Client: The target is a cyanobacterial Hfq-related domain-containing protein. What chemical problem does it pose?

Consultant: The site mixes hydrophobic, charged and polar side chains across strands and loops. A binder must cover the greasy parts while replacing the hydrogen bonds to water that polar groups give up.

Client: The target sequence is: MAITEFDTSLPSIRQVQNLIKQAVAVEFKLLTGDVITGRVLWQDPNCVCIADENSHQFTISKPAIAYFHPKG

The starting antibody Fv is: VH: QVQLKQSGAELMKPGASVKISCKATGYTDTNYFLEWVKQRPGHGLEWIGEIIPEYDWQNYNEKFKGKATLTADTSSNTAYMQLSSLTSEDSAVYYCARQGSGTGGRKNPPGFAFWGQGTSVTVSS VL: DIQLTQSPASLSASVGETVTITCRASGNIKRGIAWYQQKQGKSPQLLVYNNKNPADGVPSRFSGSGSGTQYSLKINSLQPEDFGNYYCQHSTYRQITFGGGTKLELK

A model of the two together, with the target as the first chain:
């Protein structure tokens, strides 16, 4: 089972990989209207996990993300 | 209750490597941030880095990149810090610590609520 | 990176006095300041997190305050067990930084 394999040729996957390495704050806008800001800890094909400024962890379903961007 | 228990004191020669352990008990999860702190006599507290054992995720103070390596064994609930190429500058007490989740209705405060007892490393001159 | 400067580096006071320890940041603090007490031969203990919130079991005579670049820890009516070293701490998403410490000695 190759759970960690996903298409790394996709620019969006590479972008998240770089954000994980940079450990910078990233803002996620969710389709619910919520905004969650934190550093990206990991991703898999379906989810991305972030830790906010209080180290509270959120596992976000990728289809629920409207957009994301570095905050600084 | 949450406890962090560290390995015992180490007397080392210059150029050697040492591996310090930090065993966590009283936890029900493994996705916590575990912090490492250096304290030289008279020099206060210096943050080395952090690890999330479950994810094998590390973040280091730039000053300690190349000096410290953080690992963990989630099956034994034990984290490790290895210090390489020891010099007299590495003689210190080293602590592991965990950020608190806040009891009494408070969530993950940014402070380190739980500390190990410290591990003294002495590098002979 | 944000640097933390504590003052005074050393302070002598009598039991019953009120003292204030200051932590100045080189830039605005966004994630709050924590304060620690370390008694000789012991591990640090968390006193205050997020500028002013007391940690569990911390006596009410300890209080934190501040905003922006200036933060303080106030100890009302000092007790004999309060002497030791005090450290402030700031965290960003990438780095955790401690102040240089303040040694509190009882006269």
């Amino acid at each position: 089972m190759a759970i960690t394999e996903f298409d790394t040729s996709l620019p969006s996957i590479r972008q998240v990989q770089n954000l994980i390495k940079q450990a910078v704050a990233v803002e996620f806008k969710l389709l619910t209207g919520d905004v969650i800001t934190g550093r990206v800890l990991w991703q898999d094909p379906n989810c991305v996990c972030i830790a906010d400024e209080n180290s509270h962890q959120f596992t976000i379903s990728k289809p629920a993300i409207a957009y994301f961007h570095p905050k600084g | 209750q949450v406890q962090l228990k560290q390995s015992g004191a180490e007397l080392m020669k210059p150029g050697a490597s040492v591996k310090i352990s930090c065993k966590a008990t009283g936890y029900t999860d493994t996705n916590y941030f575990l912090e490492w702190v250096k304290q030289r006599p008279g020099h206060g507290l210096e943050w080395i880095g952090e690890i999330i054992p479950e994810y094998d995720w590390q973040n280091y103070n730039e000053k300690f990149k190349g000096k410290a390596t953080l690992t963990a064994d989630t099956s034994s609930n034990t984290a490790y810090m290895q210090l390489s190429s020891l010099t007299s500058e590495d003689s210190a007490v080293y602590y592991c610590a965990r950020q608190g989740s806040g009891t009494g209705g408070r969530k993950n405060p940014p402070g380190f609520a739980f500390w190990g007892q410290g591990t003294s490393v002495t590098v002979s001159s | 990176d944000i640097q933390l400067t504590q003052s005074p580096a050393s302070l002598s006071a009598s039991v019953g006095e009120t003292v204030t320890i200051t932590c100045r940041a080189s830039g605005n603090i966004k994630r709050g300041i924590a304060w620690y007490q370390q008694k000789q031969g012991k591990s640090p203990q968390l006193l205050v997190y997020n500028n002013k919130n007391p940690a569990d079991g911390v006596p009410s005579r300890f209080s934190g305050s501040g905003s922006g670049t200036q933060y303080s820890l106030k100890i009302n009516s000092l007790q004999p067990e309060d002497f030791g070293n005090y450290y402030c701490q700031h965290s960003t998403y990438r780095q955790i930084t401690f102040g240089g410490g303040t040694k509190l000695e009882l006269k």

Consultant: Every structure and outcome here is computed, with no experiment behind it. Numbering is sequential along each chain; antibody residues carry VH or VL, and the rest are the target's. The starting design, our initial template, has no reliable predicted pose.

Client: Do VH Glu50→Gly, VH Tyr55→Leu and VL Tyr93→Asp leave binding intact?

Consultant: No, they are predicted to impair it. Neither design docks convincingly, so contacts cannot explain why. The template stays.

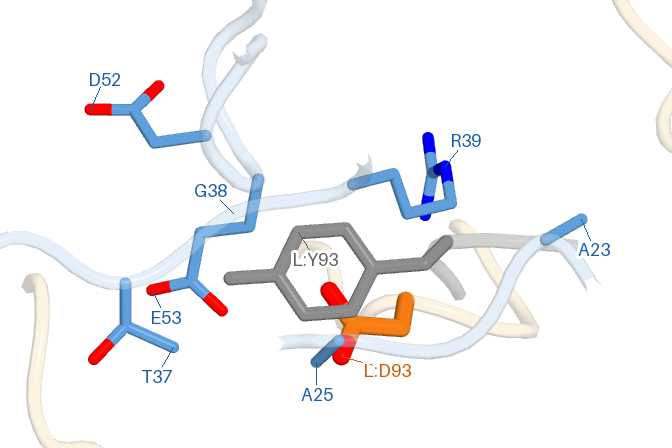
VL Tyr93→Asp near Ala25, Arg39 and Glu53, with the old side chain gray, the new orange and target residues blue. In every panel, a dashed line is a polar contact in that particular model; the text counts only contacts that most of the models share.

Client: Are VH Trp57→Asn, VH Gly104→Pro and VL Ser91→Lys expected to increase affinity?

Consultant: Yes, an increase is expected, and a pose emerges. In CDR-H2, VH Asn57 hydrogen-bonds to Arg39 and the Leu41 backbone while packing against Leu41. Its small amide can both donate and accept, which plausibly suits this strand. VH Pro104 rests on Phe58, and VL Lys91 touches Asn54 and bonds to Ser55. All three enter the template and share the credit.

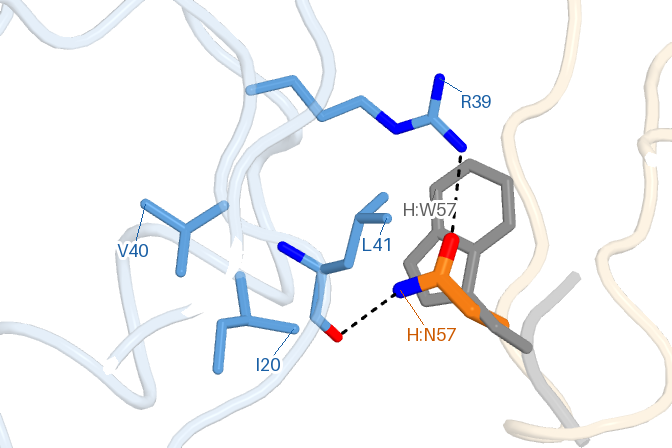
VH Trp57→Asn beside Arg39 and Leu41.

Client: Are VH Ile52→Asp, VL Thr92→Ser and VL Tyr93→Phe likely to gain or lose affinity?

Consultant: Likely to lose a great deal, with no dependable pose left. In the template, VH Ile52 packs against Leu41, where a charge is probably unwelcome. VL Thr92 only grazes Glu53, while VL Tyr93, in CDR-L3, lies against Ala25 and Glu53 and bonds through its backbone to Arg39.

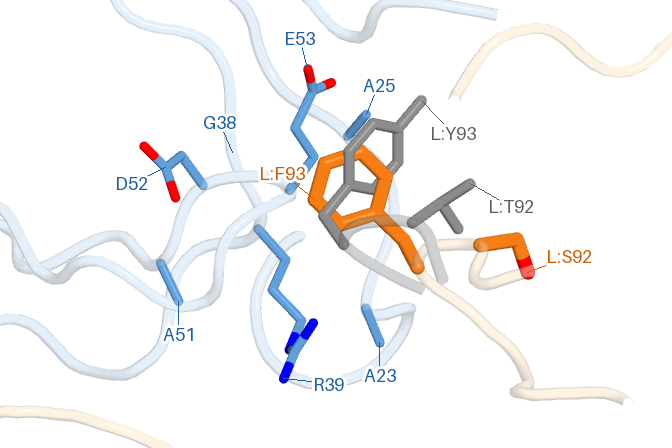
VL Tyr93→Phe and VL Thr92→Ser near Ala25, Arg39 and Glu53.

Client: Briefly, what is the expected effect of VH Ile52→Phe, VH Thr103→Ser and VL Tyr93→Arg?

Consultant: They are expected to diminish binding sharply, and the pose dissolves. VH Thr103 merely brushes His56, so suspicion falls on the others: a ring may crowd Leu41, and arginine brings positive charge near Arg39.

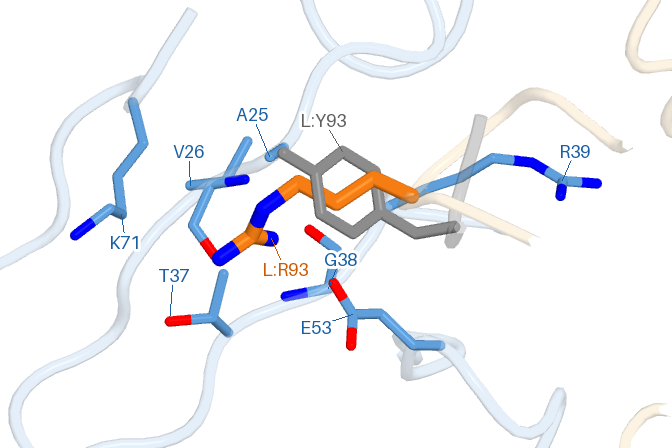
VL Tyr93→Arg laid onto the earlier design's pose, near Ala25, Arg39 and Glu53.

Client: What's the binding outcome of VH Tyr55→Thr, VH Ser101→Ile and VL Asn50→Phe?

Consultant: A large predicted reduction, without a credible pose. Of the original residues, only VH Tyr55 holds the target steadily, covering Leu41 and Trp42 and hydrogen-bonding to Gln57. Threonine is probably too short to do both.

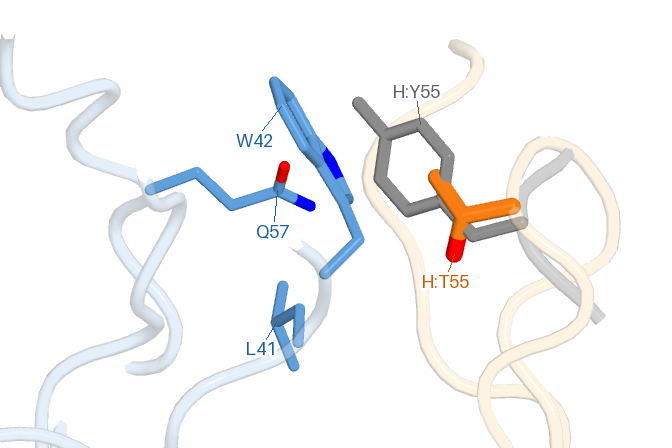
VH Tyr55→Thr beside Leu41, Trp42 and Gln57.

Client: Does binding survive VH Gly102→Ser, VH Pro109→Ala and VL Tyr93→Leu?

Consultant: Yes, and it is predicted to improve. VL Leu93 gives up the backbone bond to Arg39 but nestles among Ala25, Gly38, Asp52 and Glu53, where a branched aliphatic group may fit better than a ring. VH position 102 loses its backbone bond to Gln57, and position 109 stays off the target. Elsewhere, VH Asn59 reaches Ala23 and VL Arg94 bonds to the Gln22 backbone, though VL Lys91 leaves Asn54. All three mutations join the template.

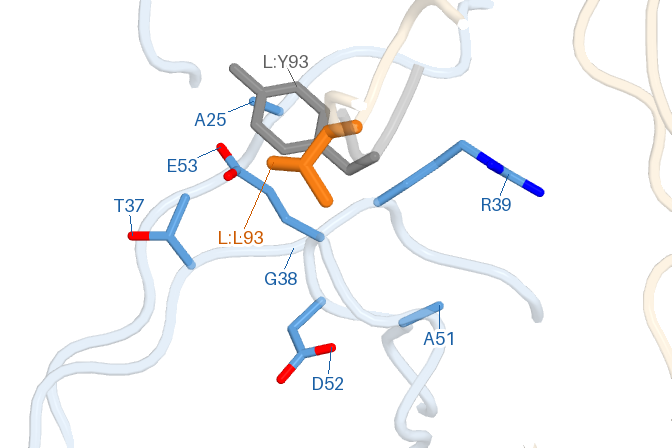
VL Tyr93→Leu among Ala25, Gly38, Asp52 and Glu53.

Client: Should VH Tyr55→Phe, VH Asn57→Tyr and VL Arg31→Tyr raise affinity?

Consultant: No; a steep decrease is expected, and no trustworthy pose remains. Several polar links are at stake together: VH Tyr55's hydrogen bond, now to Trp42, both bonds from VH Asn57, and VL Arg31's salt bridge with Glu53.

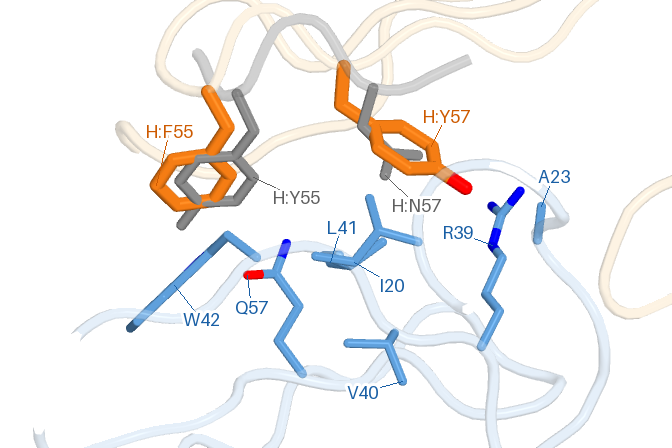
VH Asn57→Tyr and VH Tyr55→Phe near Arg39, Leu41 and Trp42.

Client: Assess VH Tyr55→His, VH Asn108→Gln and VL Lys91→Asn: gain or loss?

Consultant: Likely a heavy loss, with the pose unresolved. Histidine offers Leu41 and Trp42 less hydrophobic surface, and asparagine may fall short of Ser55, which VL Lys91 reaches. VH Asn108 has only glancing contacts to lose.

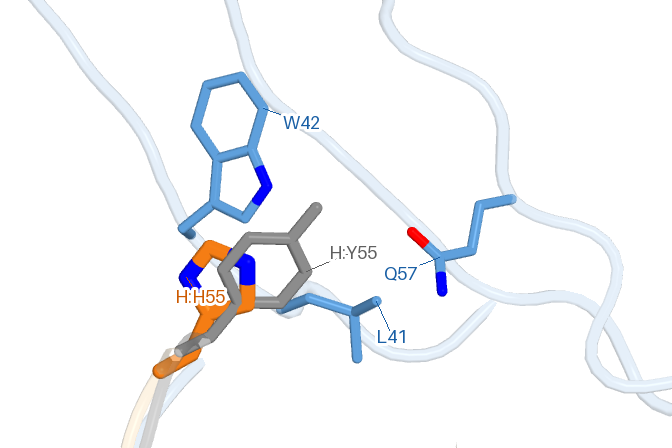
VH Tyr55→His laid onto the earlier design's pose, beside Leu41, Trp42 and Gln57.

Client: What effect should I report for VH Arg106→Ser, VL Ile29→Leu and VL Arg94→Thr?

Consultant: They are expected to enhance binding. VL Thr94 trades a bond to the Gln22 backbone for packing on Val24 and Ala25, which may suit its methyl group. In CDR-H3, VH Ser106 begins to skim Asn54 and His56, while VH Ser102 and the VH Thr103 backbone gain bonds to His56. VL position 29 makes no lasting contact either way. The template takes all three.

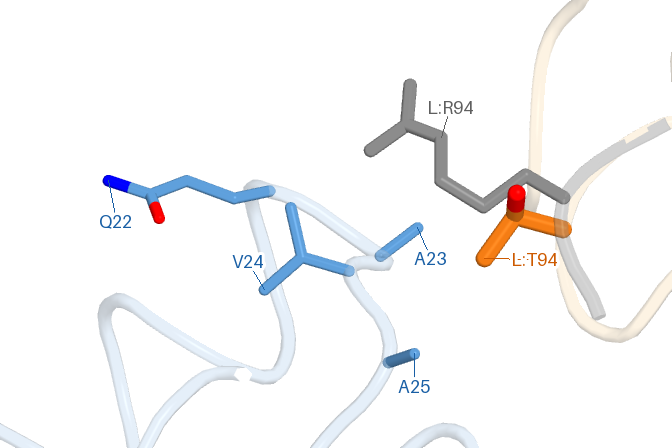
VL Arg94→Thr beside Gln22, Val24 and Ala25.

Client: What comes of VH Asn57→Tyr, VH Ser102→Gly and VH Ala109→Asp?

Consultant: A large reduction in modelled binding. VH Tyr57 still touches Leu41 but loses both hydrogen bonds, and VH Gly102 drops serine's bonds to the Asn54 backbone and His56. New contacts, including a backbone bond from VH Asp109 to Asn54, apparently cannot compensate.

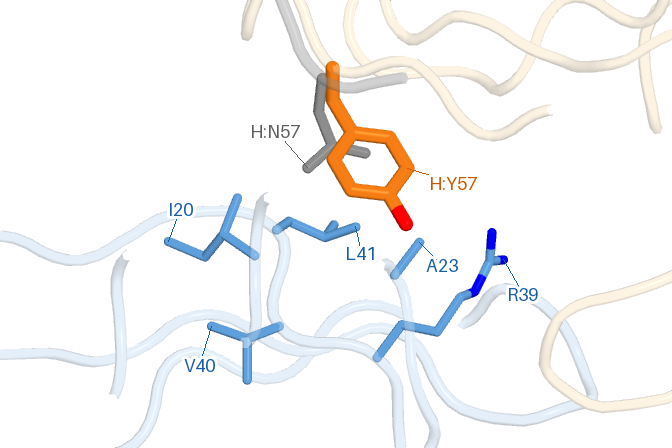
VH Asn57→Tyr beside Arg39 and Leu41.

Client: Is binding preserved with VH Asn59→Glu, VH Thr103→Val and VH Lys107→Tyr?

Consultant: No, it is predicted to suffer badly, although VH Glu59 forms a salt bridge with Arg39 and the VH Tyr107 backbone bonds to Asn54. VH position 59 leaves Ala23, VH position 103 loses its His56 bond, and VL Thr94 slips off Val24. An added charge pair guarantees nothing, perhaps because burying charges costs hydration.

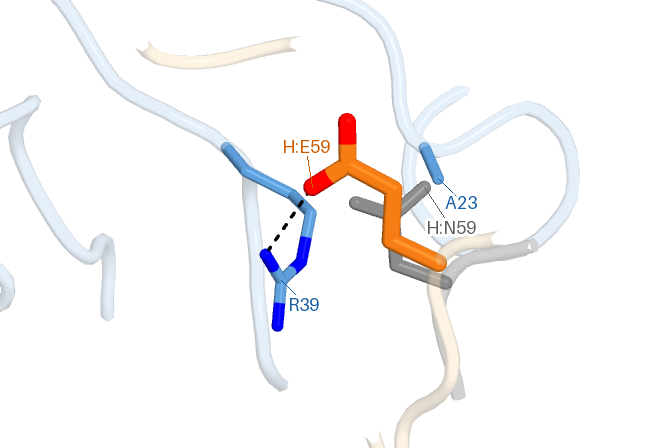
VH Asn59→Glu beside Ala23 and Arg39.

Client: Is higher affinity expected from VH Ser102→Trp, VH Pro104→Gly and VH Asn108→Ser?

Consultant: No; little change is expected, so the template stays. VH Trp102 lies against Ser55 and His56, possibly offsetting the hydrogen bonds lost from VH Ser102 and VH Thr103. The other two positions touch lightly at most.

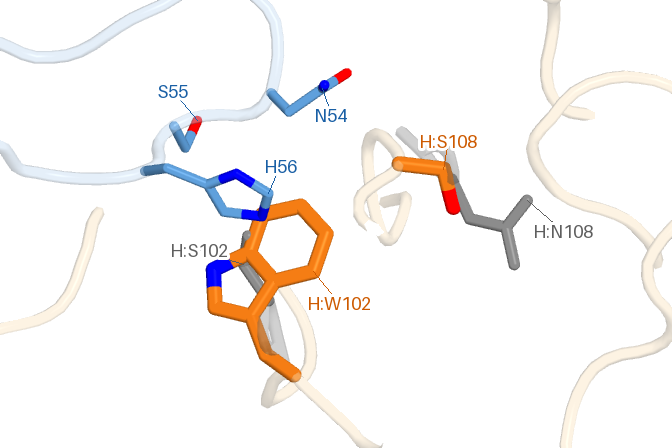
VH Ser102→Trp and VH Asn108→Ser near Asn54, Ser55 and His56.

Client: Would VH Asn57→Glu, VH Ser106→Lys and VL Leu93→Ala gain or lose affinity?

Consultant: They are likely to lose it substantially. VH Glu57 keeps the Leu41 packing but neither hydrogen bond. VL Ala93 retains only Gly38 and Asp52, seemingly too small to reach Ala25, Thr37 and Glu53 as leucine does. VH Lys106 drifts off the target, and CDR-H3 loses its His56 bonds.

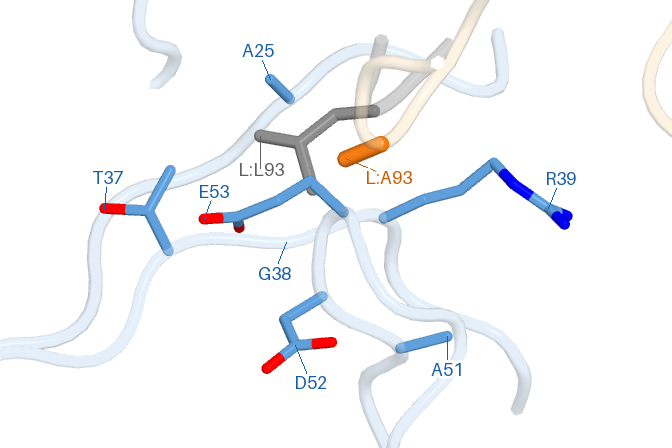
VL Leu93→Ala among Ala25, Thr37, Gly38, Asp52 and Glu53.

Client: In short, what should VH Ile52→Val, VH Thr103→Gly and VH Asn108→Val do?

Consultant: They are expected to have essentially no effect, and are not kept. VH Val52 scarcely reaches Leu41, but VH Phe33 now packs there, perhaps compensating. VH Val108 remains peripheral. The His56 bonds and VH Tyr55's bond to Gln57 disappear, suggesting that these are dispensable here.

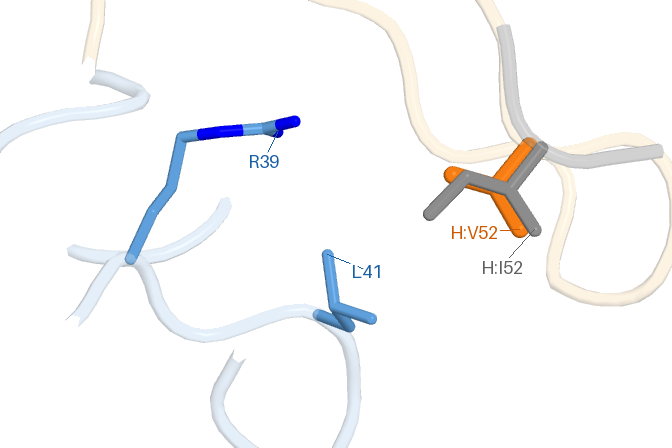
VH Ile52→Val beside Arg39 and Leu41.

Client: What's the outcome of VH Phe33→Val, VH Asn57→Trp and VL Arg31→Ser?

Consultant: A large predicted reduction. Restored VH Trp57 leans on Arg39 and Leu41 without bonding to either, and VH Asn59 loses its packing. VH Val33 leaves Ser55, while VL Ser31 forfeits arginine's bond to Asn54 and most contact with Glu53. Fresh CDR-H3 contacts with His56 and Gln57 seem insufficient.

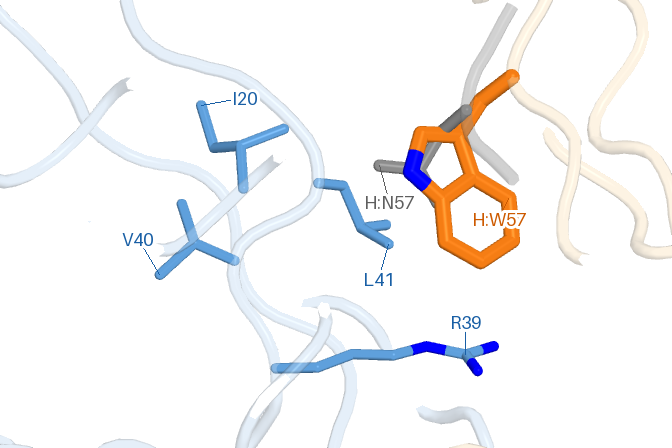
VH Asn57→Trp beside Arg39 and Leu41.

Client: Do VH Tyr55→Arg, VH Thr103→Ala and VH Ser106→Phe leave binding intact?

Consultant: No, the prediction is severe impairment. VH Arg55 keeps Trp42 but loses Leu41 and Gln57, and VH Ala103 loses the His56 bond, despite VH Phe106 gaining a backbone bond to Asn54. Since earlier trials tolerate losing those bonds, the missing Leu41 packing is a plausible cause.

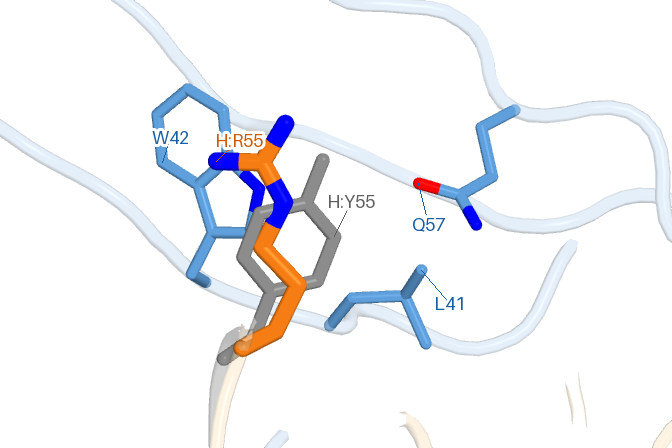
VH Tyr55→Arg beside Leu41, Trp42 and Gln57.

Client: Are VH Asn57→Gly, VH Ser102→Ala and VL Leu93→Phe expected to increase affinity?

Consultant: No; a large decrease is expected, with no convincing pose. Glycine and alanine remove hydrogen-bonding side chains, and phenylalanine may fit poorly in leucine's niche.

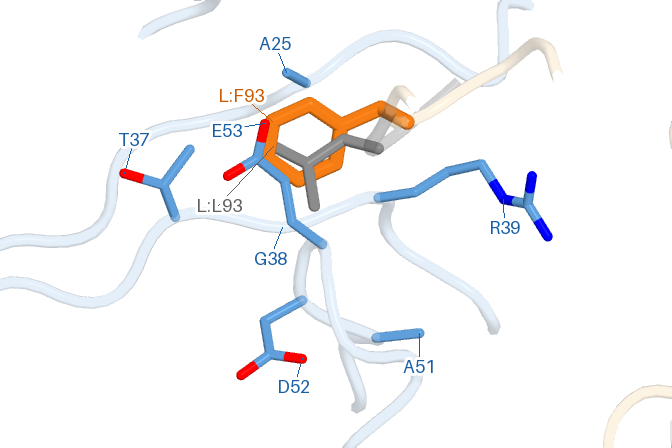
VL Leu93→Phe among Ala25, Thr37, Gly38, Asp52 and Glu53.

Client: Which design is best overall?

Consultant: The template from the ninth trial. Its predicted binding is far better than the start's, though confidence in the interface is moderate. Its sequence is: VH: QVQLKQSGAELMKPGASVKISCKATGYTDTNYFLEWVKQRPGHGLEWIGEIIPEYDNQNYNEKFKGKATLTADTSSNTAYMQLSSLTSEDSAVYYCARQGSSTPGSKNAPGFAFWGQGTSVTVSS VL: DIQLTQSPASLSASVGETVTITCRASGNLKRGIAWYQQKQGKSPQLLVYNNKNPADGVPSRFSGSGSGTQYSLKINSLQPEDFGNYYCQHKTLTQITFGGGTKLELK

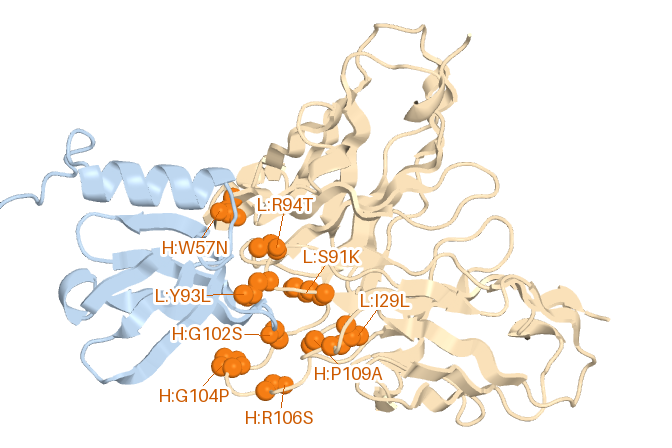
The final complex, target pale blue and binder pale orange, with side chains that differ from the start as orange spheres.

Client: What does this target want from a binder?

Consultant: The predictions favor a small amide at VH Asn57 for Arg39 and the Leu41 backbone, a hydroxyl-bearing ring at VH Tyr55 over Leu41 and Trp42, and an aliphatic side chain at VH position 52. They also favor medium-sized, branched VL Leu93 between Ala25 and Glu53, with compact VL Thr94 against Val24. Around these, VH Glu50 pairs with Arg39, and long, basic VL Arg31 and VL Lys91 reach Asn54 and Ser55. CDR-H3 appears more forgiving.

The predictions argue against replacing VH Tyr55 or VH Asn57, putting charge or a ring at VH position 52, or exchanging VL Leu93 for something tiny, charged or aromatic. Because the mutations come in threes, each preference remains an inference.